# Binding a helical face of a DUF2274 protein

The target, a DUF2274 domain-containing protein from Alphaproteobacteria, presents a face on which leucine, proline, methionine and tyrosine lie beside arginine, lysine and aspartate. The chemical problem is to cover nonpolar surface without stripping water from charged groups and leaving them unpaired.

Target sequence: MTKLKLETIEDDKPVNRMVKFPGAIYRDLTAYAEVLARDGGNTPAPDPIKLVVPMIQRFMATDKAFRKARAQFRQTRL

Starting minibinder, 71 residues: PSIAEKLESLISQAKEIAKNSSPDVKVQLLFLARASKQTLEEFQNGDISEDEAMEIYLNGIDMFKWILAQS

Here is the predicted structure of the unmutated complex.
């Protein structure tokens, strides 16, 4: 099944951007990573930035209003 | 397999691979397992529909592949 869509030409390259975290948020992200690591074993400490993409992706996947709006937007592109 | 079985398999595989993964890969896999378990519980409690659970499951599979590709 290789049916082409108009938007399948889009390149899926990684995008690099700088993000400034409030210190309290970054401390909580670090604590989150440490809690997960404790449950799965021990050291060395994980880099908490590795959780950012999974957390964002999960948040958007569970946001019903967003998923509904996105689906409606795609249909109106006809 | 049922959506419950799919989610259980994803949780089990993520935890199994995490055991021998680097700290950075392990933390991501354990997050995925925790998130997938939450989805399974929400589905079993009737809080989300089968269709919604399937969408979240497929998103979880994409994340699993992405995590493994980075390691």
């Amino acid at each position: 099944m290789t049916k082409l869509k108009l938007e399948t030409i889009e390149d899926d390259k990684p995008v690099n951007r700088m993000v400034k975290f409030p210190g309290a948020i970054y401390r909580d992200l670090t604590a989150y990573a440490e809690v997960l690591a404790r449950d799965g074993g021990n050291t060395p400490a994980p880099d908490p930035i590795k959780l950012v993409v999974p957390m964002i992706q999960r948040f958007m996947a569970t946001d019903k209003a967003f998923r509904k709006a996105r689906a409606q937007f795609r249909q109106t592109r006809l | 397999p049922s959506i419950a079985e799919k989610l259980e398999s994803l949780i089990s595989q993520a935890k199994e691979i995490a055991k021998n993964s680097s700290p950075d890969v392990k933390v991501q896999l354990l997050f995925l397992a925790r998130a997938s378990k939450q989805t399974l519980e929400e589905f079993q409690n009737g809080d989300i529909s089968e269709d919604e659970a399937m969408e979240i499951y497929l998103n979880g599979i994409d994340m699993f592949k992405w995590i493994l590709a980075q390691s």

The binder meets this face with its second and third helices. Structures and outcomes alike are computed rather than measured, with each change in binding reflecting how a structure prediction model rates the variant's interface. Every variant is built on, and compared with, the best design so far, called the reference. Mutated residues belong to the binder, and their contact partners to the target.

## Gln38Met and Met63His

Gln38 on helix 2 only grazes target Arg58, while Met63 on helix 3 rests against Val53, Pro54 and Gln57. The variant is predicted to bind far worse. No reliable complex emerges to explain why, although polar histidine may suit that largely nonpolar patch poorly.

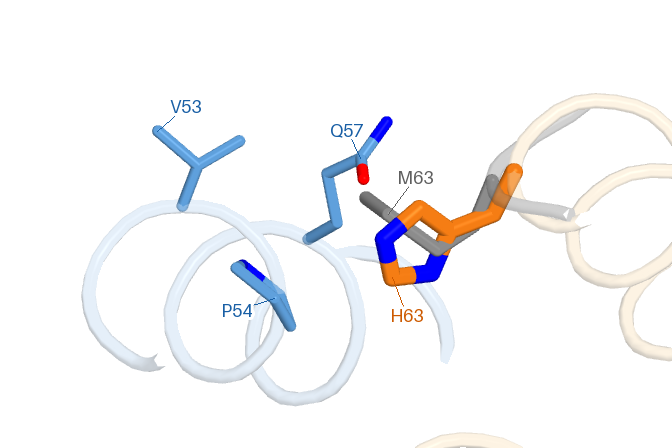
Met63His beside target Val53, Pro54 and Gln57, with the old side chain gray, the new one orange and target residues blue. Only one of the repeated predictions is pictured each time, with dashes for its possible hydrogen bonds; some don't hold up in repeat predictions, and the text doesn't count them.

## Ala35Val and Gly60Asp

Ala35 on helix 2 touches target Arg58 and hydrogen-bonds to it through the backbone; Gly60 on helix 3 has no steady partner. The modelled interface improves, and this variant becomes the reference. Val35 keeps both interactions, Asp60 forms a salt bridge with Arg58, and binder Arg34 and Trp66 gain contacts with target Tyr32 and Pro54, respectively. Pairing the arginine's charge is a plausible cause, though valine may contribute.

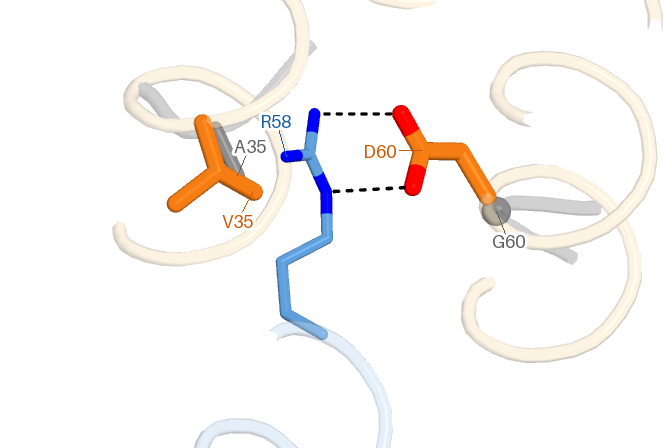
Ala35Val and Gly60Asp around target Arg58.

## Phe31Arg and Glu55Asp

Phe31 on helix 2 sits among target Tyr32, Leu36, Leu51, Pro54, Met55 and Arg58, and Glu55 on helix 3 pairs with Arg67. Predicted binding is greatly reduced. The binder cannot be placed with confidence, perhaps because arginine brings a charge into a hydrophobic pocket beside another arginine.

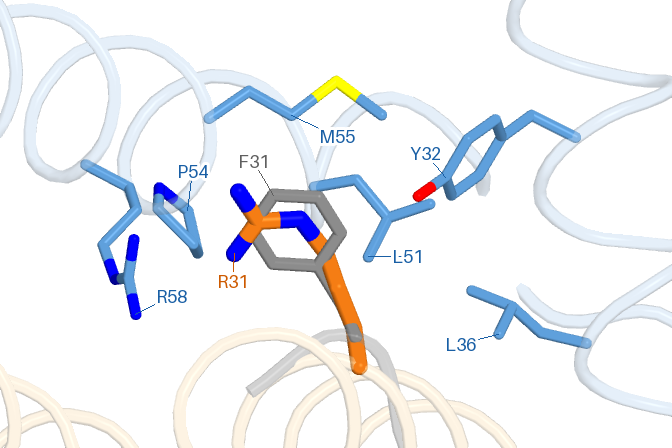
Phe31Arg among target Tyr32, Leu36, Leu51, Pro54, Met55 and Arg58.

## Val27Leu, Glu55Leu and Ile56Leu

Val27 on helix 2 contacts target Ala33, Leu36, Pro46 and Leu51. On helix 3, Glu55 pairs with Arg67, and Ile56 only skims the surface around Ala61 and Thr62. Predicted affinity is higher, and all three mutations are carried forward. Leu27 keeps the same partners, Leu55 gives up the salt bridge, and Leu56 settles against Ala61 and Thr62. That closer fit may explain the gain, along with a new hydrogen bond from binder Gln28 to the target Lys50 backbone.

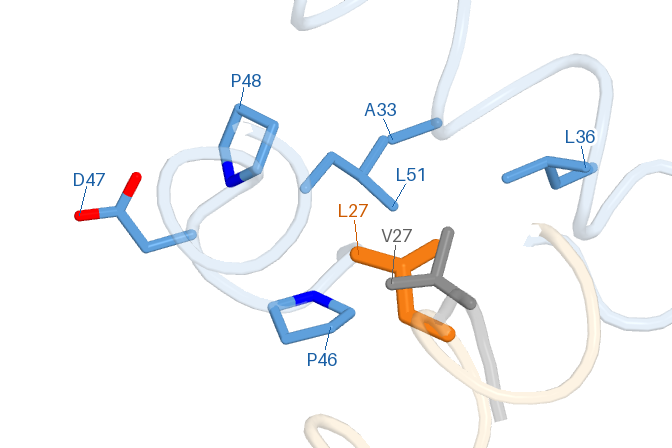
Val27Leu near target Ala33, Leu36, Pro46 and Leu51.

## Phe31Tyr, Asn59Ser and Asp62Leu

Phe31 fills the hydrophobic pocket. On helix 3, Asn59 touches target Ala61 and makes a backbone hydrogen bond to Gln57, which Asp62 scarcely reaches. This variant is a much poorer predicted binder. Tyr31 retains the pocket contacts, Ser59 loses Ala61, and binder Pro23 leaves target Pro46. These modest shifts hardly explain the loss, but burying tyrosine's hydroxyl could be costly.

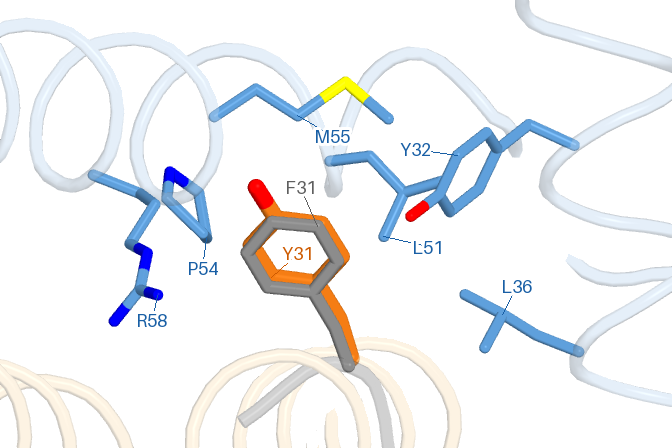
Phe31Tyr among target Tyr32, Leu36, Leu51, Pro54 and Met55.

## Pro23Ile and Asp60Tyr

Pro23, early in helix 2, lies against target Pro46, and Asp60 pairs with Arg58. The modelled interface deteriorates sharply, leaving no dependable arrangement of the chains. Tyrosine cannot replace the salt bridge, and removing proline may alter the start of the helix.

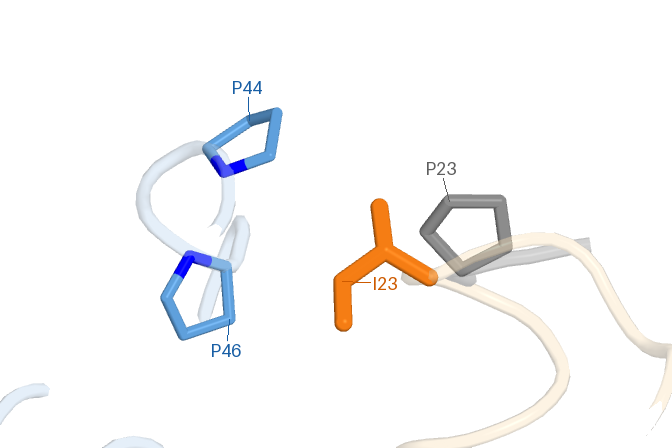
Pro23Ile beside target Pro44 and Pro46.

## Val35Thr, Leu56Ile and Met63Ser

Binder Val35 contacts target Arg58, Leu56 covers Ala61 and Thr62, and Met63 covers Pro54 and Gln57. Predicted affinity is lower. Thr35 preserves valine's contacts, but Ile56 loses Ala61, and Ser63 trades its packing for a hydrogen bond to Gln57. Reduced nonpolar coverage is the likely cost.

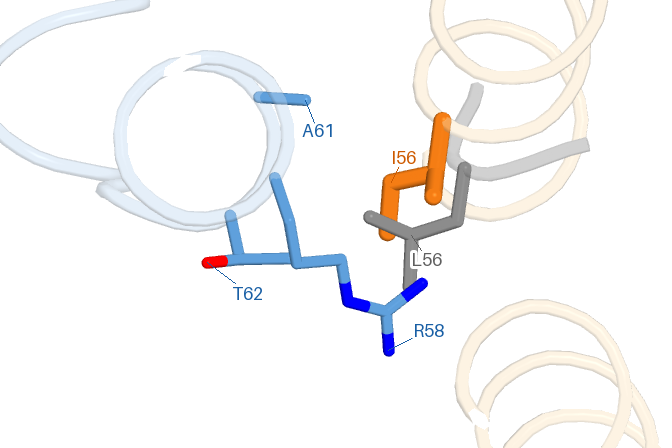
Leu56Ile beside target Arg58, Ala61 and Thr62.

## Gln28Ser, Thr39Leu and Asp60Tyr

On helix 2, Gln28 hydrogen-bonds to the target Lys50 backbone and Thr39 to Arg58, which is also the partner of binder Asp60. The variant is predicted to bind much worse, and its position on the target is uncertain. Removing two polar partners probably leaves Arg58 poorly compensated.

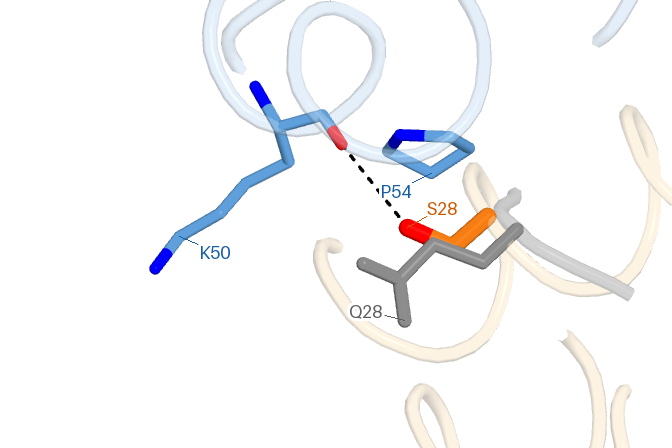
Gln28Ser near target Lys50 and Pro54.

## Leu30Phe and Glu52Tyr

Leu30 on helix 2 touches target Leu36, and Glu52 on helix 3 forms a salt bridge with Lys64. Predicted binding is essentially unchanged, so the reference stays. Phe30 additionally reaches Gly40, while Tyr52 lies along Lys64 and hydrogen-bonds to the Thr62 backbone. The added contacts may simply offset the lost charge pair.

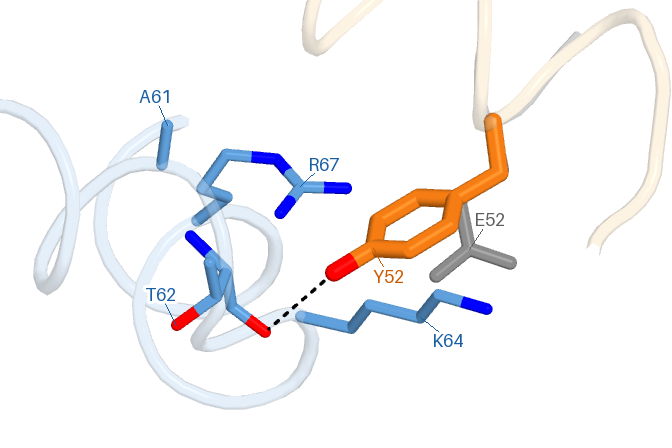
Glu52Tyr near target Ala61, Thr62, Lys64 and Arg67.

## Phe31Glu and Arg34Phe

Phe31 occupies the pocket, and Arg34, one turn along, hydrogen-bonds to target Tyr32 and leans on Leu36. Predicted affinity is far lower, with no trustworthy model of the complex. A carboxylate would be expensive to bury here, and phenylalanine cannot supply arginine's hydrogen bond.

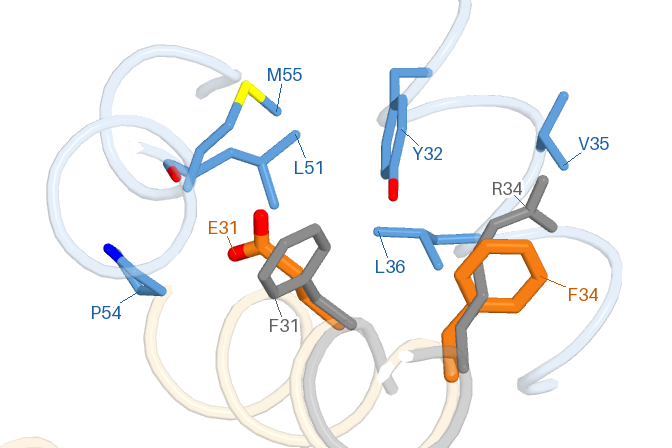
Phe31Glu and Arg34Phe among target Tyr32, Val35, Leu36, Leu51, Pro54 and Met55.

## Leu56Ile and Met63Ser

These mutations return without Val35Thr, replacing the leucine on target Ala61 and Thr62 and the methionine on Pro54 and Gln57. The modelled interface again deteriorates. Ile56 keeps only Thr62, and Ser63 only hydrogen-bonds to Gln57. The pair is thus unfavorable even without threonine, probably through lost packing, although the share of each is unknown.

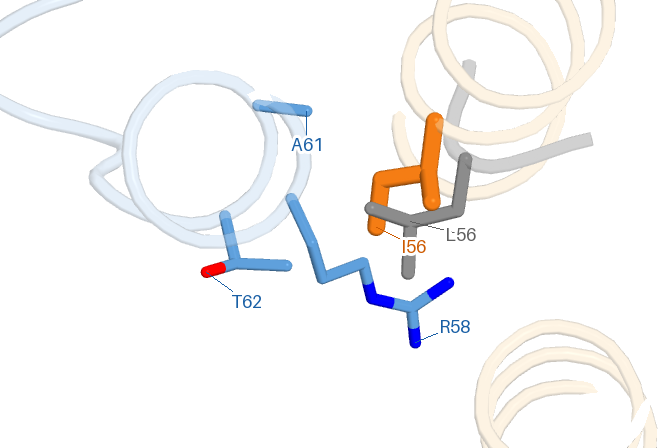
Leu56Ile against target Arg58, Ala61 and Thr62.

## Phe31Leu and Met63Gln

Phe31 contacts the pocket around target Leu51 and Met55, sharing Pro54 with binder Met63. The result is a far poorer predicted binder. With no convincing bound structure the reason is tentative, but leucine may underfill the pocket while glutamine makes its rim more polar.

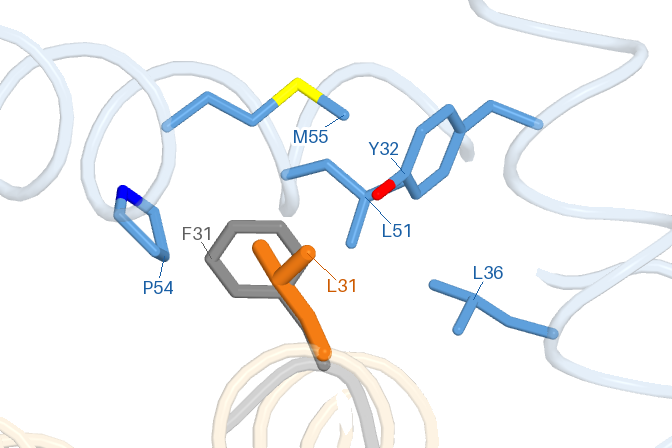
Phe31Leu among target Tyr32, Leu36, Leu51, Pro54 and Met55.

## Pro23Ile and Asn59Trp

Pro23 meets target Pro46, and Asn59 meets Gln57 and Ala61. Predicted binding is strongly reduced. Yet Ile23 touches Thr43 and Pro46, and Trp59 lies against Gln57 and Ala61, though without the backbone hydrogen bond. The contacts do not account for so large a loss.

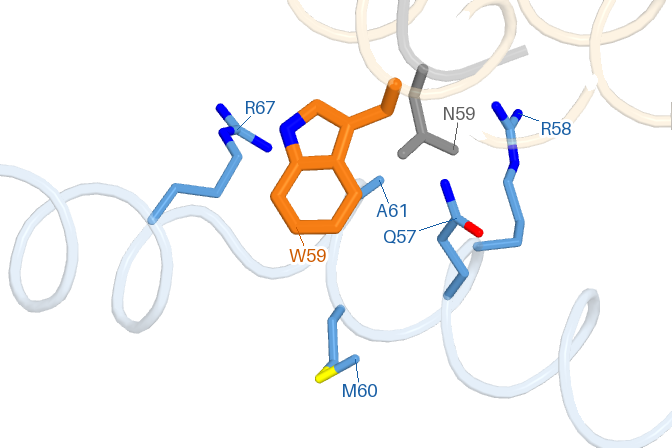
Asn59Trp near target Gln57, Arg58, Met60, Ala61 and Arg67.

## Leu27Trp and Leu55Gln

Leu27 nestles between target Ala33, Leu36, Pro46 and Leu51, whereas Leu55 only brushes Arg67. The variant is predicted to bind far worse and finds no well-defined placement. Tryptophan is probably too large for a recess that accepts valine and leucine, though its effect is not isolated.

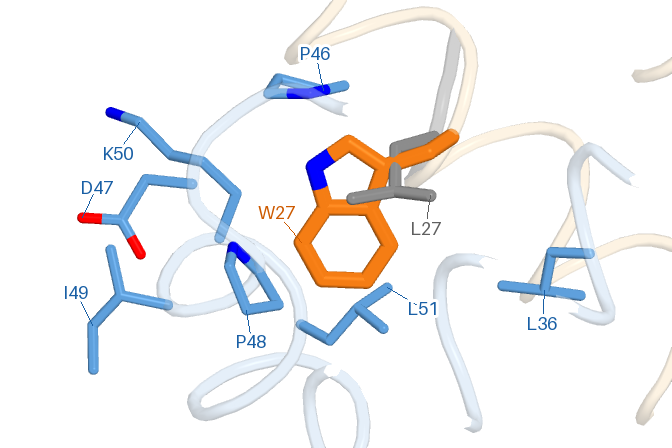
Leu27Trp, laid onto the earlier design's pose, near target Leu36, Pro46, Pro48 and Leu51.

## Phe31Tyr, Asp62Gly and Met63Gln

Phe31 sits in the pocket, Asp62 grazes target Gln57, and Met63 covers Pro54 and Gln57. The modelled interface deteriorates greatly. Tyr31 and Gln63 keep the old partners, Gln63 adds a hydrogen bond to Gln57, and binder Gln28 and Asn59 lose theirs. A buried hydroxyl is again a suspect, and glycine may destabilize helix 3.

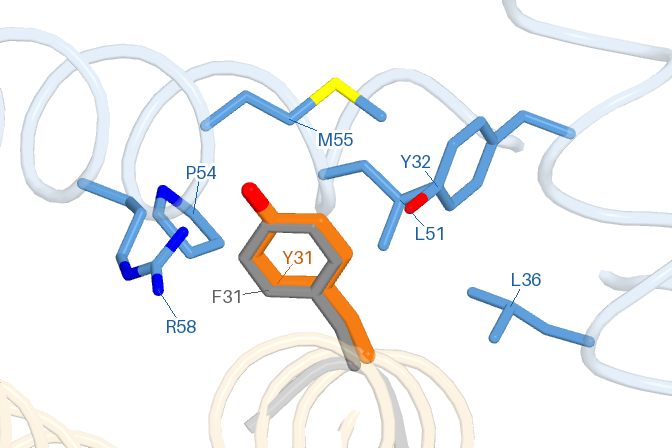
Phe31Tyr surrounded by target Tyr32, Leu36, Leu51, Pro54 and Met55.

## Phe31Ile and Leu55Ile

Phe31 spans the pocket from target Tyr32 to Met55, while Leu55 hardly meets Arg67. Predicted affinity is much lower, and the bound geometry is unresolved. Isoleucine is hydrophobic, but its short, branched shape probably cannot stand in for a flat ring.

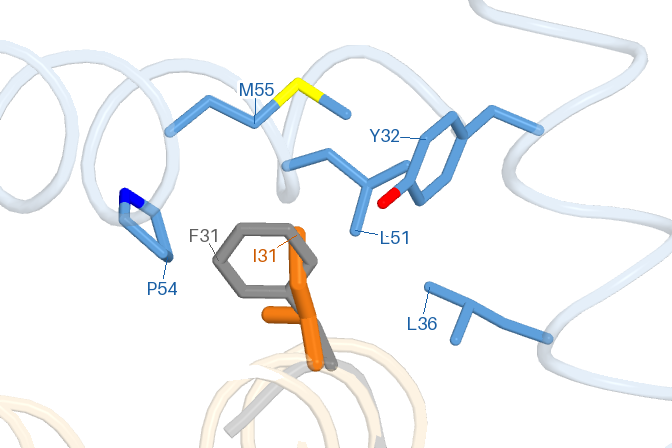
Phe31Ile among target Tyr32, Leu36, Leu51, Pro54 and Met55.

## Asn59Ser and Trp66Arg

Asn59 contacts target Gln57 and Ala61, and Trp66, late in helix 3, rests on Val53 and Pro54. Predicted binding is improved, making this the reference. Ser59 retains only faint contact, Arg66 forms a salt bridge with Asp12 in a target loop, and binder Asp62 gains a hydrogen bond to Gln57. The new polar interactions plausibly outweigh the lost packing, though neither mutation is tested alone.

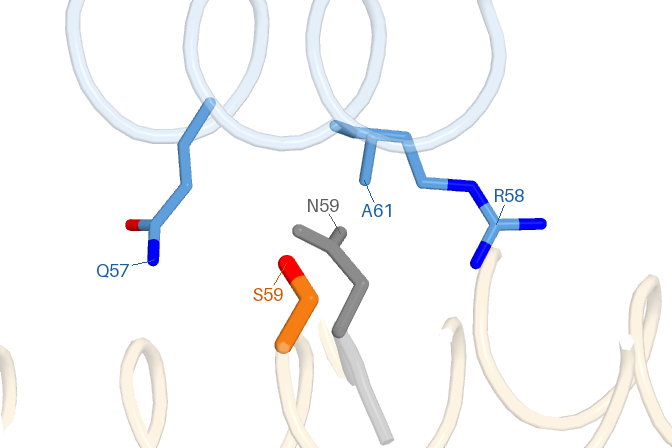
Asn59Ser beside target Gln57, Arg58 and Ala61.

## Leu27Val, Gln38Glu and Leu55Glu

Leu27 contacts target Ala33, Leu36 and Leu51, while Gln38 and Leu55 lie at the fringes of Arg58 and Arg67, respectively. Predicted affinity is about the same, and the reference is retained. Val27 adds Pro46, Glu38 stays marginal, and Glu55 restores the Arg67 salt bridge. Reversing two earlier mutations at little cost suggests, without proving, that Ile56Leu mattered most in that trio.

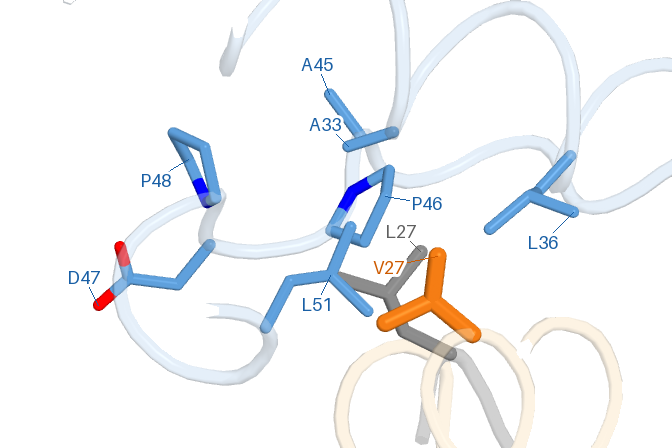
Leu27Val near target Ala33, Leu36, Pro46 and Leu51.

## Val27Leu, Ala35Val, Glu55Leu, Ile56Leu, Asn59Ser, Gly60Asp and Trp66Arg together

The best design overall carries these seven mutations. It is predicted to bind far better than the starting design, and its interface is modelled with confidence.

Final sequence: PSIAEKLESLISQAKEIAKNSSPDVKLQLLFLARVSKQTLEEFQNGDISEDEAMLLYLSDIDMFKRILAQS

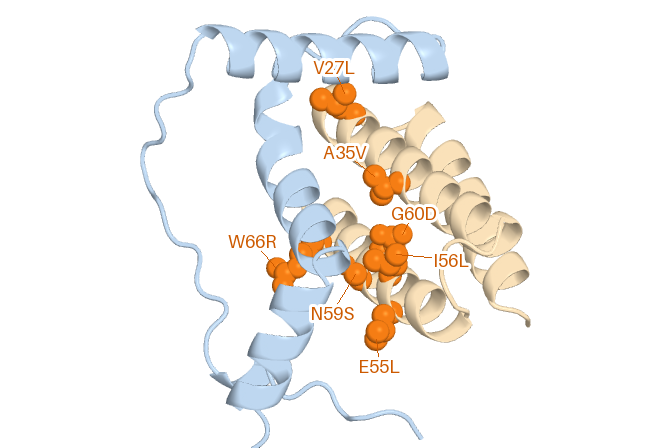
The final complex, with the target pale blue, the binder pale orange and side chains that differ from the start as orange spheres.

The predictions favor a hydrophobic center built on binder Phe31, in the pocket lined by target Tyr32, Leu36, Leu51, Pro54 and Met55. Every variant replacing it, whether with a charged residue, an aliphatic one or tyrosine, fares far worse, although each carries other mutations. Around it, they favor valine or leucine at binder position 27, leucine at 56 against target Ala61 and Thr62, and methionine at 63 over Pro54.

Around this center, the favored design gives target charges a partner. Binder Asp60, Thr39 and the backbone of Val35 engage target Arg58, while binder Arg66, Arg34 and Glu52 pair with target Asp12, Asp39 and Lys64, respectively. Binder positions 30, 52 and 55 appear more tolerant. The predictions argue against great bulk at 27, small or polar residues at 63, and tyrosine in place of the carboxylate at 60.